Scientist: The target is a transporter from Corynebacterium, possibly just one domain of it: MTKTYRISGPKDDVAVDSLKDELSLVDGTHEVDVDLEAGHLTVVGFTFADEDIVQAAKNAGYVIEI

The starting antibody Fv, numbered sequentially along each chain, is: VH: QVQLQQSGAELARPGASVKLSCKASGYTFTRFLIQWLKQRPGQGLEWIGAISPNSGKTKFTQKFKDKATLTADKSSTTAYMQLSSLASEDSAVYYCARFVTRLRGFDYWGQGTTLTVSS VL: QAVVTQESALTTSPGETVTLTCRSSTGAVTTSNYANWVQEKPDHLFTGLIGGTSIRLPGVPARFSGSLIGDKAALIITGAQTEDEAIYFCALDINGYYVFGGGTKLTVL

The predicted pose of the binder on its target:
Amino acid sequence: MTKTYRISGPKDDVAVDSLKDELSLVDGTHEVDVDLEAGHLTVVGFTFADEDIVQAAKNAGYVIEI
Amino acid sequence: QVQLQQSGAELARPGASVKLSCKASGYTFTRFLIQWLKQRPGQGLEWIGAISPNSGKTKFTQKFKDKATLTADKSSTTAYMQLSSLASEDSAVYYCARFVTRLRGFDYWGQGTTLTVSS
Amino acid sequence: QAVVTQESALTTSPGETVTLTCRSSTGAVTTSNYANWVQEKPDHLFTGLIGGTSIRLPGVPARFSGSLIGDKAALIITGAQTEDEAIYFCALDINGYYVFGGGTKLTVL
């Protein structure tokens, strides 16, 4: 299962690492691709809920739209 | 220098609980995950779970989700693992390790805490 | 239940190149398993070596490298030294959970 989200937030490497770490704690996630230039977050996994991805991003200082 | 200092050896009886500590220094505690691992003699390492000191979010393997509780105290830069309902199979050396994304993994490790559960 | 398998023991000599391997019961190891290699020296002294299959961690000697070889992750020690005598563990991210191998005891004679 693969979902792409619109995301905005800090662009520095340290902030992106924090985002990836928070997403790694969401059950069912496996791969994460962050493209802040395009404003895209792609999450690959077996099963994960949108609200858990939104909360993980928020914990790392990011905003996911819709 | 990055250091993870774990608490001293523990001796416990079956059915008890124990709380192990992992004091971090030399880096920004809230920036990295803390991972917990178990090593029994003659067996490999087992991954127990992880905690974000930043958010308090945790993740466990299924085997440990009812056995272990992970917490972190930002003010003391210390992570904790509580093990409950102790049994002989819980006798092991337990490690904490810092985690730097999946691309760098487990870079710094504590010295381990030996837990002995005996009747 | 995913199982990660390593050689139980290997023997090499100073100056030799030795390759340690890491196999998954779930299939071929890929970059999506983010293979990690850690070294255990006597008295529970653990040090990270390689992350993400091939990324050498800061302070790790250049003789250590990581790669994929066939269906396995590999740790390659080019020009082994006597201080490399240790137990080496690999860990694979399998569906969001790390699974460790049993470790390879490397003897350098």
């Amino acid at each position: 299962m693969t979902k792409t989200y619109r995301i905005s937030g800090p662009k520095d490497d340290v902030a992106v690492d924090s985002l990836k770490d928070e997403l790694s704690l969401v059950d069912g996630t496996h791969e994460v691709d962050v493209d802040l230039e395009a404003g895209h977050l792609t999450v690959v996994g077996f099963t994960f809920a949108d609200e858990d991805i939104v909360q993980a991003a928020k914990n790392a200082g990011y905003v996911i739209e819709i | 220098q990055v250091q993870l200092q774990q608490s001293g050896a523990e001796l416990a009886r079956p059915g008890a609980s124990v709380k192990l500590s992992c004091k971090a220094s030399g880096y920004t505690f809230t920036r990295f995950l803390i991972q917990w691992l178990k090593q029994r003699p003659g067996q490999g390492l087992e991954w127990i779970g992880a905690i974000s000191p930043n958010s308090g979010k945790t993740k466990f393997t299924q085997k440990f989700k009812d056995k272990a509780t992970l917490t972190a105290d930002k003010s003391s830069t210390t992570a904790y693992m509580q093990l409950s309902s102790l049994a002989s199979e819980d006798s092991a050396v337990y490690y904490c390790a810092r985690f730097v994304t999946r691309l760098r993994g487990f870079d710094y490790w504590g010295q381990g805490t030996t837990l002995t559960v005996s009747s | 239940q995913a199982v990660v398998t390593q050689e139980s023991a290997l023997t090499t000599s100073p100056g030799e190149t030795v390759t340690l391997t890491c196999r998954s019961s779930t299939g071929a190891v890929t970059t999506s398993n983010y293979a990690n290699w850690v070294q255990e020296k006597p008295d529970h002294l653990f040090t990270g070596l390689i992350g993400g299959t091939s990324i050498r961690l800061p302070g790790v000697p250049a003789r250590f490298s990581g790669s994929l070889i066939g269906d396995k992750a590999a740790l390659i020690i080019t020009g082994a030294q006597t201080e490399d005598e240790a137990i080496y563990f690999c860990a694979l991210d399998i569906n969001g959970y790390y699974v460790f191998g049993g470790g390879t005891k490397l003897t350098v004679l």

All structures and binding changes here are computed predictions, not laboratory measurements.

Is VH L33V/S52Q with VL Y34P favourable for binding?

Colleague: No, it is predicted to be very unfavourable. In the parent, VH L33 rests against target D21 and L25, VH S52 hydrogen-bonds to target E22, and VL Y34 to target E31. Proline cannot supply that last bond, but the variant has no reliable pose to show which mutation matters.

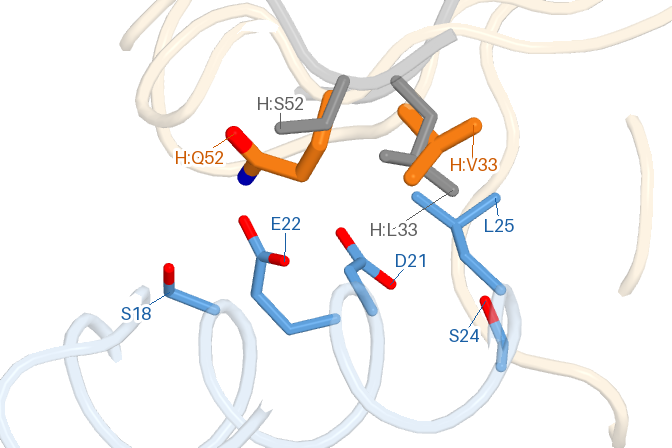
VH L33V/S52Q near target D21, E22 and L25, with old side chains gray, new ones orange and target residues blue. Each close-up shows one of several predicted models, with close polar atoms joined by dashes; the text goes by what most predictions agree on, which may be fewer bonds.

Scientist: Which binds more tightly, VH K57V/K59Q or the parent?

Colleague: The parent, by a wide predicted margin. Both CDR-H2 lysines lie against target L25, and VH K59 also bonds to the target's S24 backbone. Shorter side chains may not reach, though the variant cannot be placed confidently.

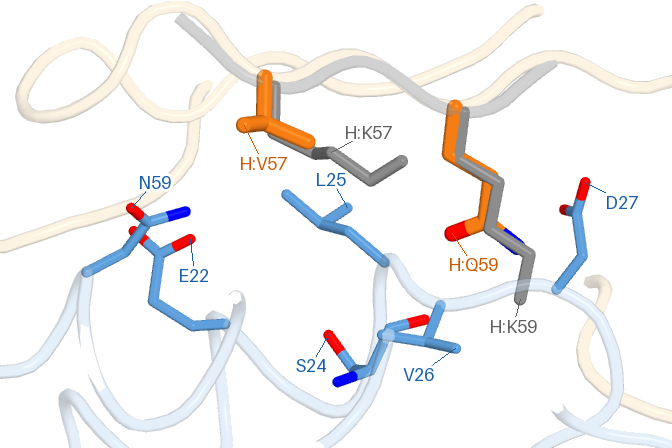
VH K57V/K59Q on the parent's pose, near target S24 and L25.

Scientist: What happens to affinity with VH K59S/R102S and VL S32R?

Colleague: Predicted affinity falls sharply, and the pose becomes uncertain. Three hydrogen bonds are at stake together: VH K59 to the target's S24 backbone, VH R102 to its H30 backbone, and VL S32 to its E31.

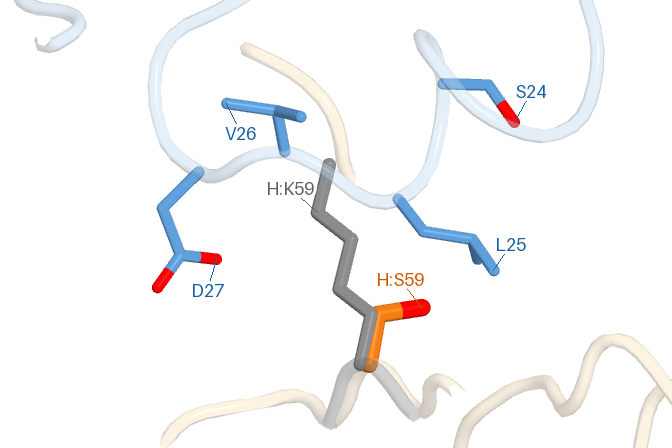
VH K59S on the parent's pose, near target S24 and L25.

Scientist: Does VH S55N/R102Y with VL S32P make a weaker binder?

Colleague: Yes, much weaker in the prediction. VH S55 normally bonds to target E22 and touches target N59, while the other two bond to the target's H30 backbone and E31. No dependable pose emerges, so the cause stays open.

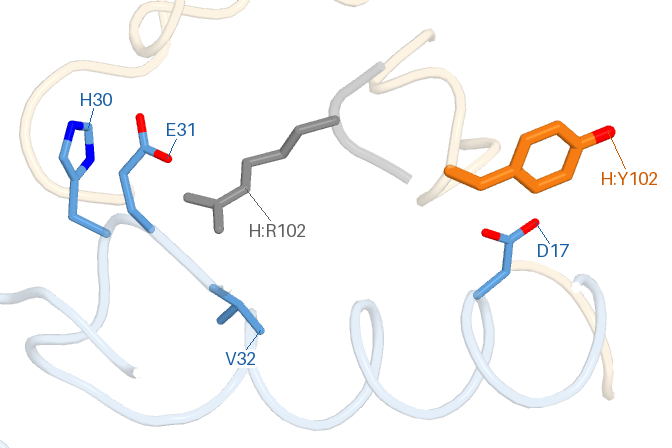
VH R102Y on the parent's pose, near target D17 and H30.

Scientist: Is VH R31N with VL S32D likely to reinforce the interaction?

Colleague: No, it is expected to undermine it badly. VH R31 in CDR-H1 covers target V14, and VL S32 bonds to target E31. Aspartate could repel that glutamate, but without a trustworthy pose this is only an inference.

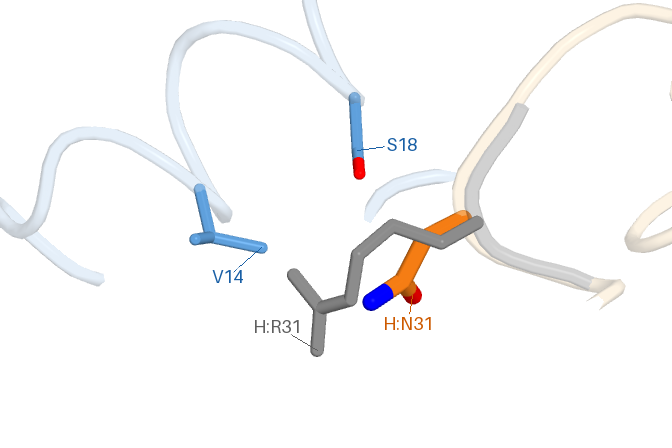
VH R31N near target V14 and S18.

Scientist: True or false: VH T101V with VL Y97W favours binding.

Colleague: True, as predicted, and this becomes the parent. In CDR-H3, T101 touches only target D17, whereas valine also meets K20 and D21, perhaps because a methyl suits their side-chain carbons better than a hydroxyl. VL Y97 grazes target D27, while tryptophan finds no lasting contact. VL D93 gains a bond to target H30 as VH R102 loses its own. Neither mutation can take sole credit.

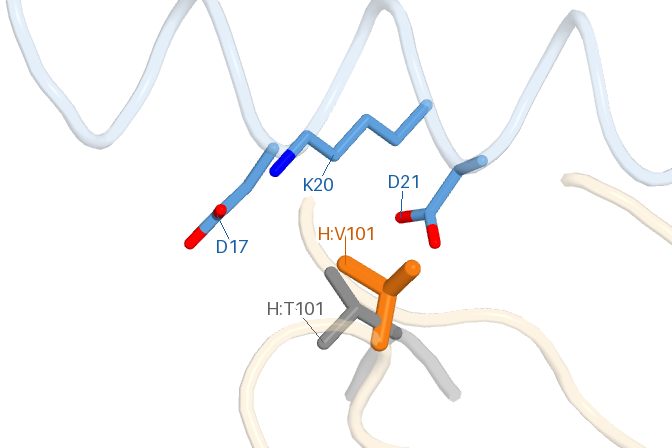
VH T101V near target D17, K20 and D21.

Scientist: Is VH L33F/V101T a favourable change?

Colleague: No, the prediction is far worse, with no settled pose. Threonine reverses part of the previous round, and phenylalanine may crowd the space VH L33 fills against target D21 and L25.

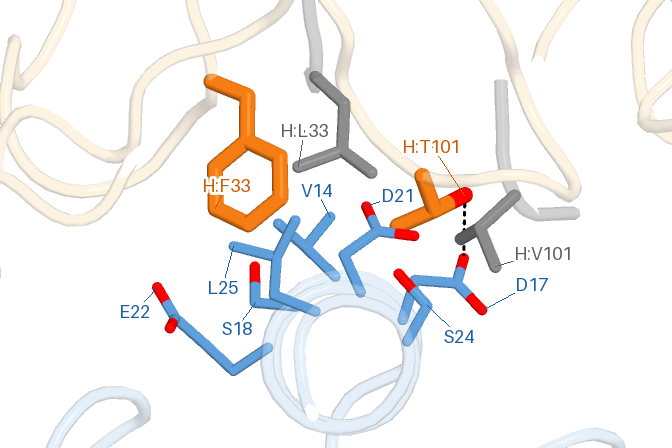
VH L33F/V101T near target D17, D21 and L25.

Scientist: Between VH R31F/S52N/V101H and the parent, which binds better?

Colleague: The parent is predicted to bind far better. This round alters three contacts with one target helix: VH R31 with V14, VH S52 with E22, and VH V101 with D17, K20 and D21. The variant's placement is too uncertain to separate their effects.

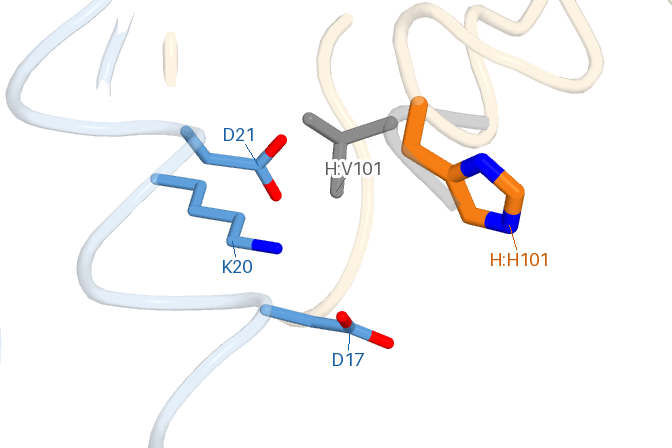
VH V101H on the parent's pose, near target D17, K20 and D21.

Scientist: How does affinity respond to VH S52E/T58I/R102T?

Colleague: It is predicted to drop steeply. VH T58 only brushes target L25, but VH R102 forms a salt bridge with target D17 in this parent, which threonine cannot. Glutamate at VH 52 would also face like-charged target E22. Both explanations are tentative, as no reliable pose appears.

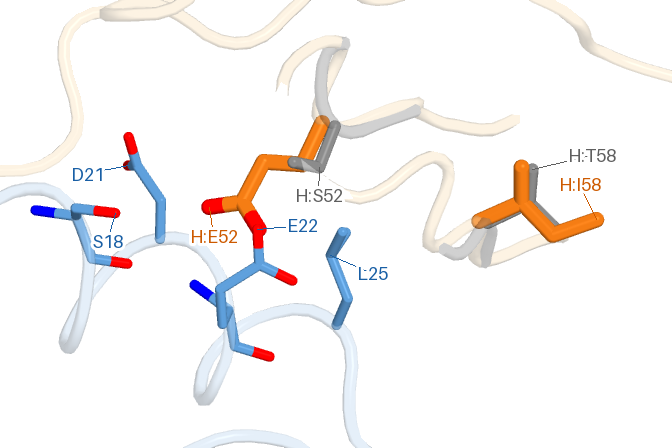
VH S52E/T58I on the parent's pose, near target E22 and L25.

Scientist: Does VH V100T/V101Y with VL G96N weaken binding?

Colleague: No, predicted binding strengthens, and all three carry forward. VH V100 has no regular partner, whereas threonine bonds to target D21. VH Y101 leaves D17 but lies against target K20, D21, S24 and V32, bonding to the V32 backbone and, through its own backbone, to D21. In CDR-L3, G96 merely skims target T29 and H30, while asparagine bonds to the T29 backbone. These additions plausibly outweigh VL D93's lost bond to H30.

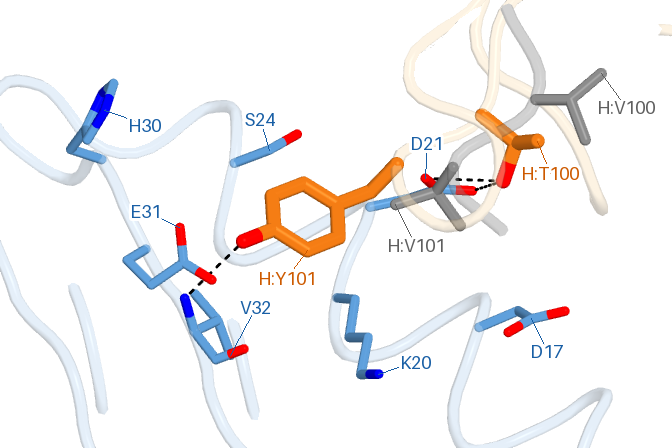
VH V100T/V101Y near target K20, D21, S24 and V32.

Scientist: Would VH K57Q/Y101R/R102S reinforce the interaction?

Colleague: Yes, the prediction improves, making this the parent. VH Q57 keeps the lysine's contact with target L25. VH R101 gives up target V32 but lies along D17, K20 and D21, with a salt bridge to D21 and a hydrogen bond to S24. VH S102 loses the bridge to D17, so the positive charge effectively moves one position along this acidic helix. VL N95 also gains a bond to target H30, and VL N96 a contact with S24.

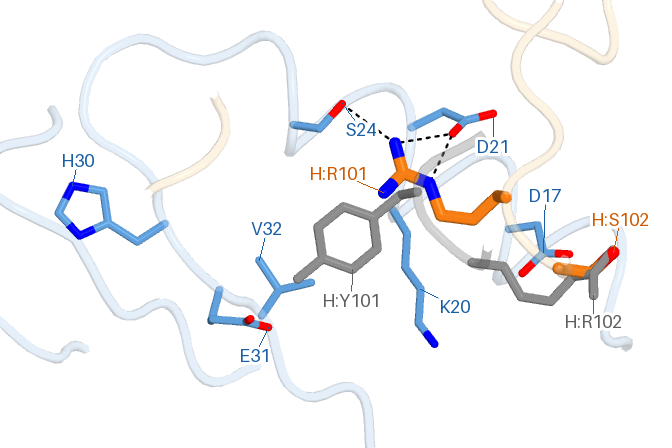
VH Y101R/R102S near target D17, K20, D21 and S24.

Scientist: True or false: VH L33A/R101W favours binding.

Colleague: False, it strongly disfavours predicted binding. Alanine loses target L25 and hardly reaches D21. Tryptophan touches target K20 and S24 but lacks arginine's salt bridge and hydrogen bond, so both mutations loosen the hold on D21. VL N95's bond to target H30 disappears too.

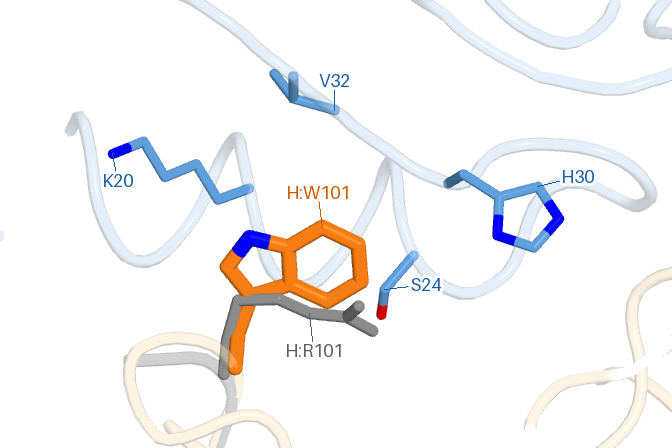
VH R101W near target K20 and S24, with the parent laid onto the variant's pose.

Scientist: Is VH R31G/L33Y/K59R favourable?

Colleague: No, it is computed to be much worse, without a credible pose. Glycine removes the side chain covering target V14, tyrosine adds bulk beside target D21 and L25, and arginine may not reproduce lysine's bond to the target's S24 backbone.

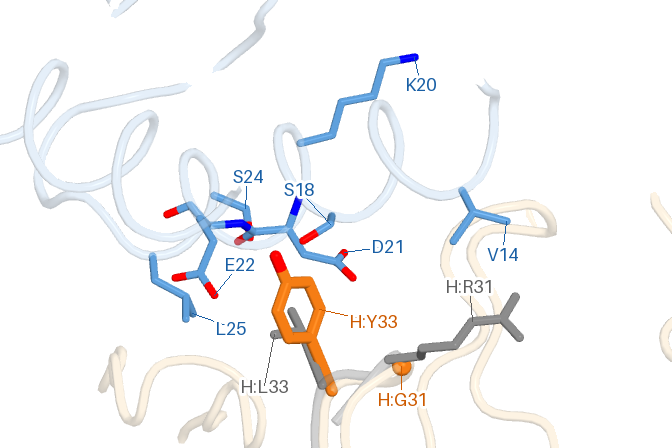
VH R31G/L33Y on the parent's pose, near target V14, D21 and L25.

Scientist: Which is tighter, VH A50L/F99V or the parent?

Colleague: The parent, by far, in the prediction. VH A50 scarcely meets target L25; leucine packs against it, but VH L33 loses that contact. Valine drops VH F99's light touch on target D21. The bonds from VH R101 to target S24 and VL N95 to target H30 vanish, although VH R104 gains one to the H30 backbone. These peripheral residues may help position their neighbours.

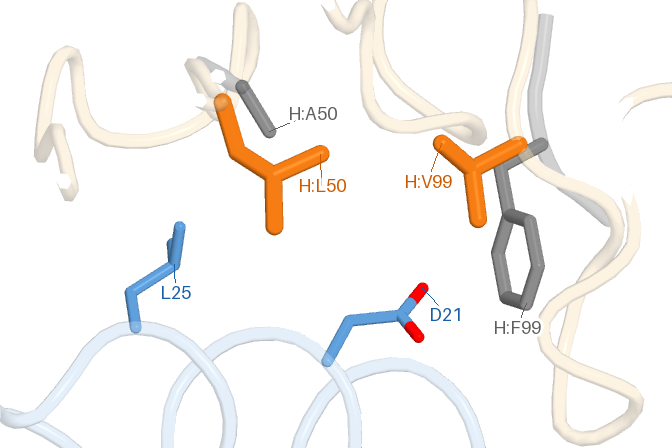
VH A50L/F99V near target D21 and L25.

Scientist: What do VH R101M and VL Y34H do to affinity?

Colleague: Predicted affinity falls. Methionine packs against target K20, D21 and S24, with a backbone bond to D21, but forms no salt bridge. VL H34 bonds to target E31, which tyrosine only grazes in this parent. VH T100 gains a bond to target D21 and VL S32 one to H30, while VL N95 loses H30. The additions apparently do not compensate.

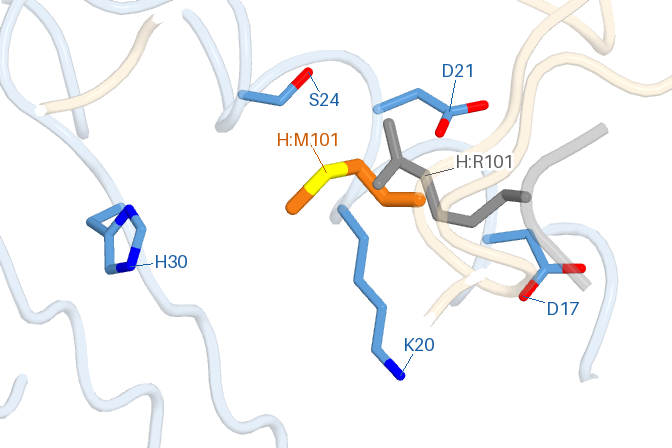
VH R101M near target K20, D21 and S24.

Scientist: Is VH R101Y with VL I94Y/W97Y a weaker binder?

Colleague: Yes, it is modelled as weaker. VH Y101 bonds to the target's H30 and V32 backbones, and VL Y97 to target D27, where tryptophan has no stable partner. VL 94 stays uninvolved with either residue. Yet the D21 salt bridge and VL N95's bond to H30 are lost again, suggesting they matter more than the new bonds.

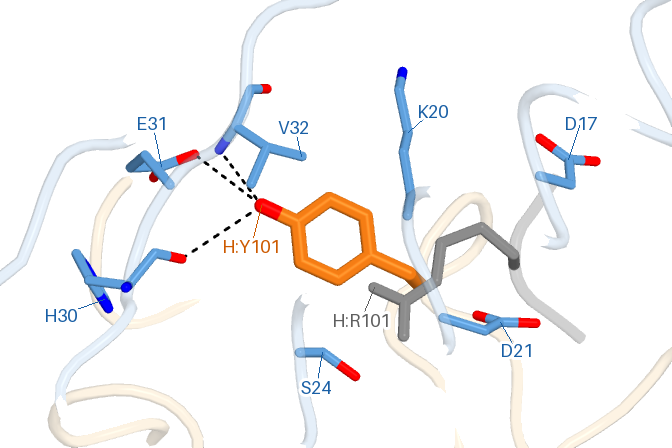
VH R101Y near target D21, H30 and V32.

Scientist: Is VH S55P/S102I with VL N96Y likely to strengthen the interaction?

Colleague: No, a large loss is predicted, and the pose is unresolved. VH S102 hardly touches target D17, but proline removes VH S55's hydroxyl from target E22. Tyrosine may also be too large where VL N96 nestles among target S24, T29 and H30, bonding to T29's backbone and side chain.

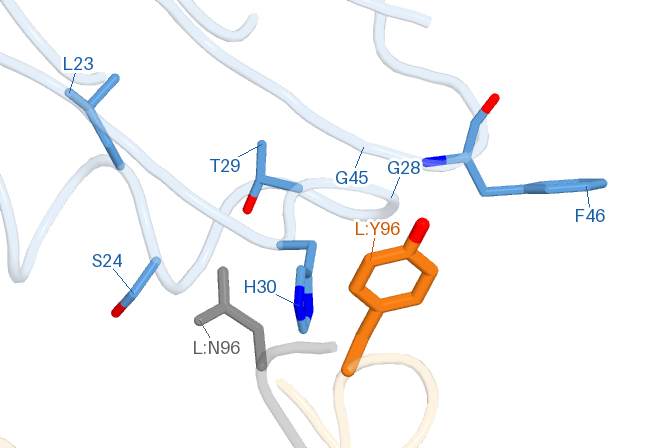
VL N96Y near target S24, T29 and H30.

Scientist: Which design comes out best overall?

Colleague: The one carrying VH K57Q/V100T/T101R/R102S and VL G96N/Y97W. It has a confident modelled interface and is predicted to bind far better than the start: VH: QVQLQQSGAELARPGASVKLSCKASGYTFTRFLIQWLKQRPGQGLEWIGAISPNSGQTKFTQKFKDKATLTADKSSTTAYMQLSSLASEDSAVYYCARFTRSLRGFDYWGQGTTLTVSS VL: QAVVTQESALTTSPGETVTLTCRSSTGAVTTSNYANWVQEKPDHLFTGLIGGTSIRLPGVPARFSGSLIGDKAALIITGAQTEDEAIYFCALDINNWYVFGGGTKLTVL

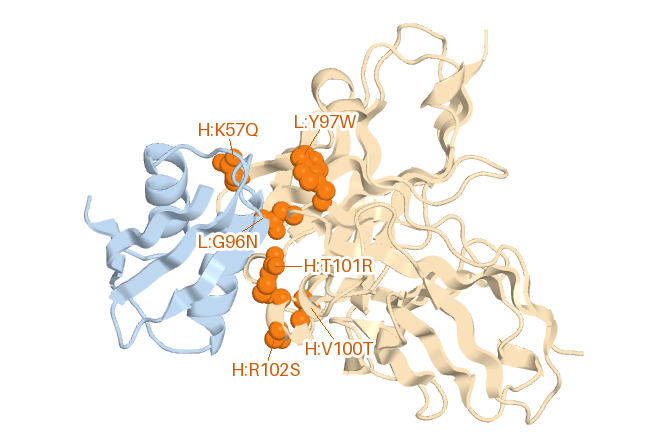
The final complex, with the target pale blue, the binder pale orange and side chains that differ from the start as orange spheres.

Scientist: So what does this target want from a binder?

Colleague: The predictions favour a long, positive side chain at VH 101, with arginine pairing with target D21 and bonding to S24. They favour small polar residues, VH S52, N54 and S55, around target E22. Target L25 is covered by the mid-sized hydrophobic VH L33 and the long side chains of VH Q57 and K59, the latter also bonding to the S24 backbone. VH R31 covers target V14, and the amides of VL N95 and N96 bond to target H30 and T29.

They argue against resizing VH L33, replacing VH K59 or the serines at VH 52 and 55, putting acids beside target E22 or E31, and trading the D21 salt bridge for neutral bulk. Every round combines mutations, so these preferences for single positions remain inferences.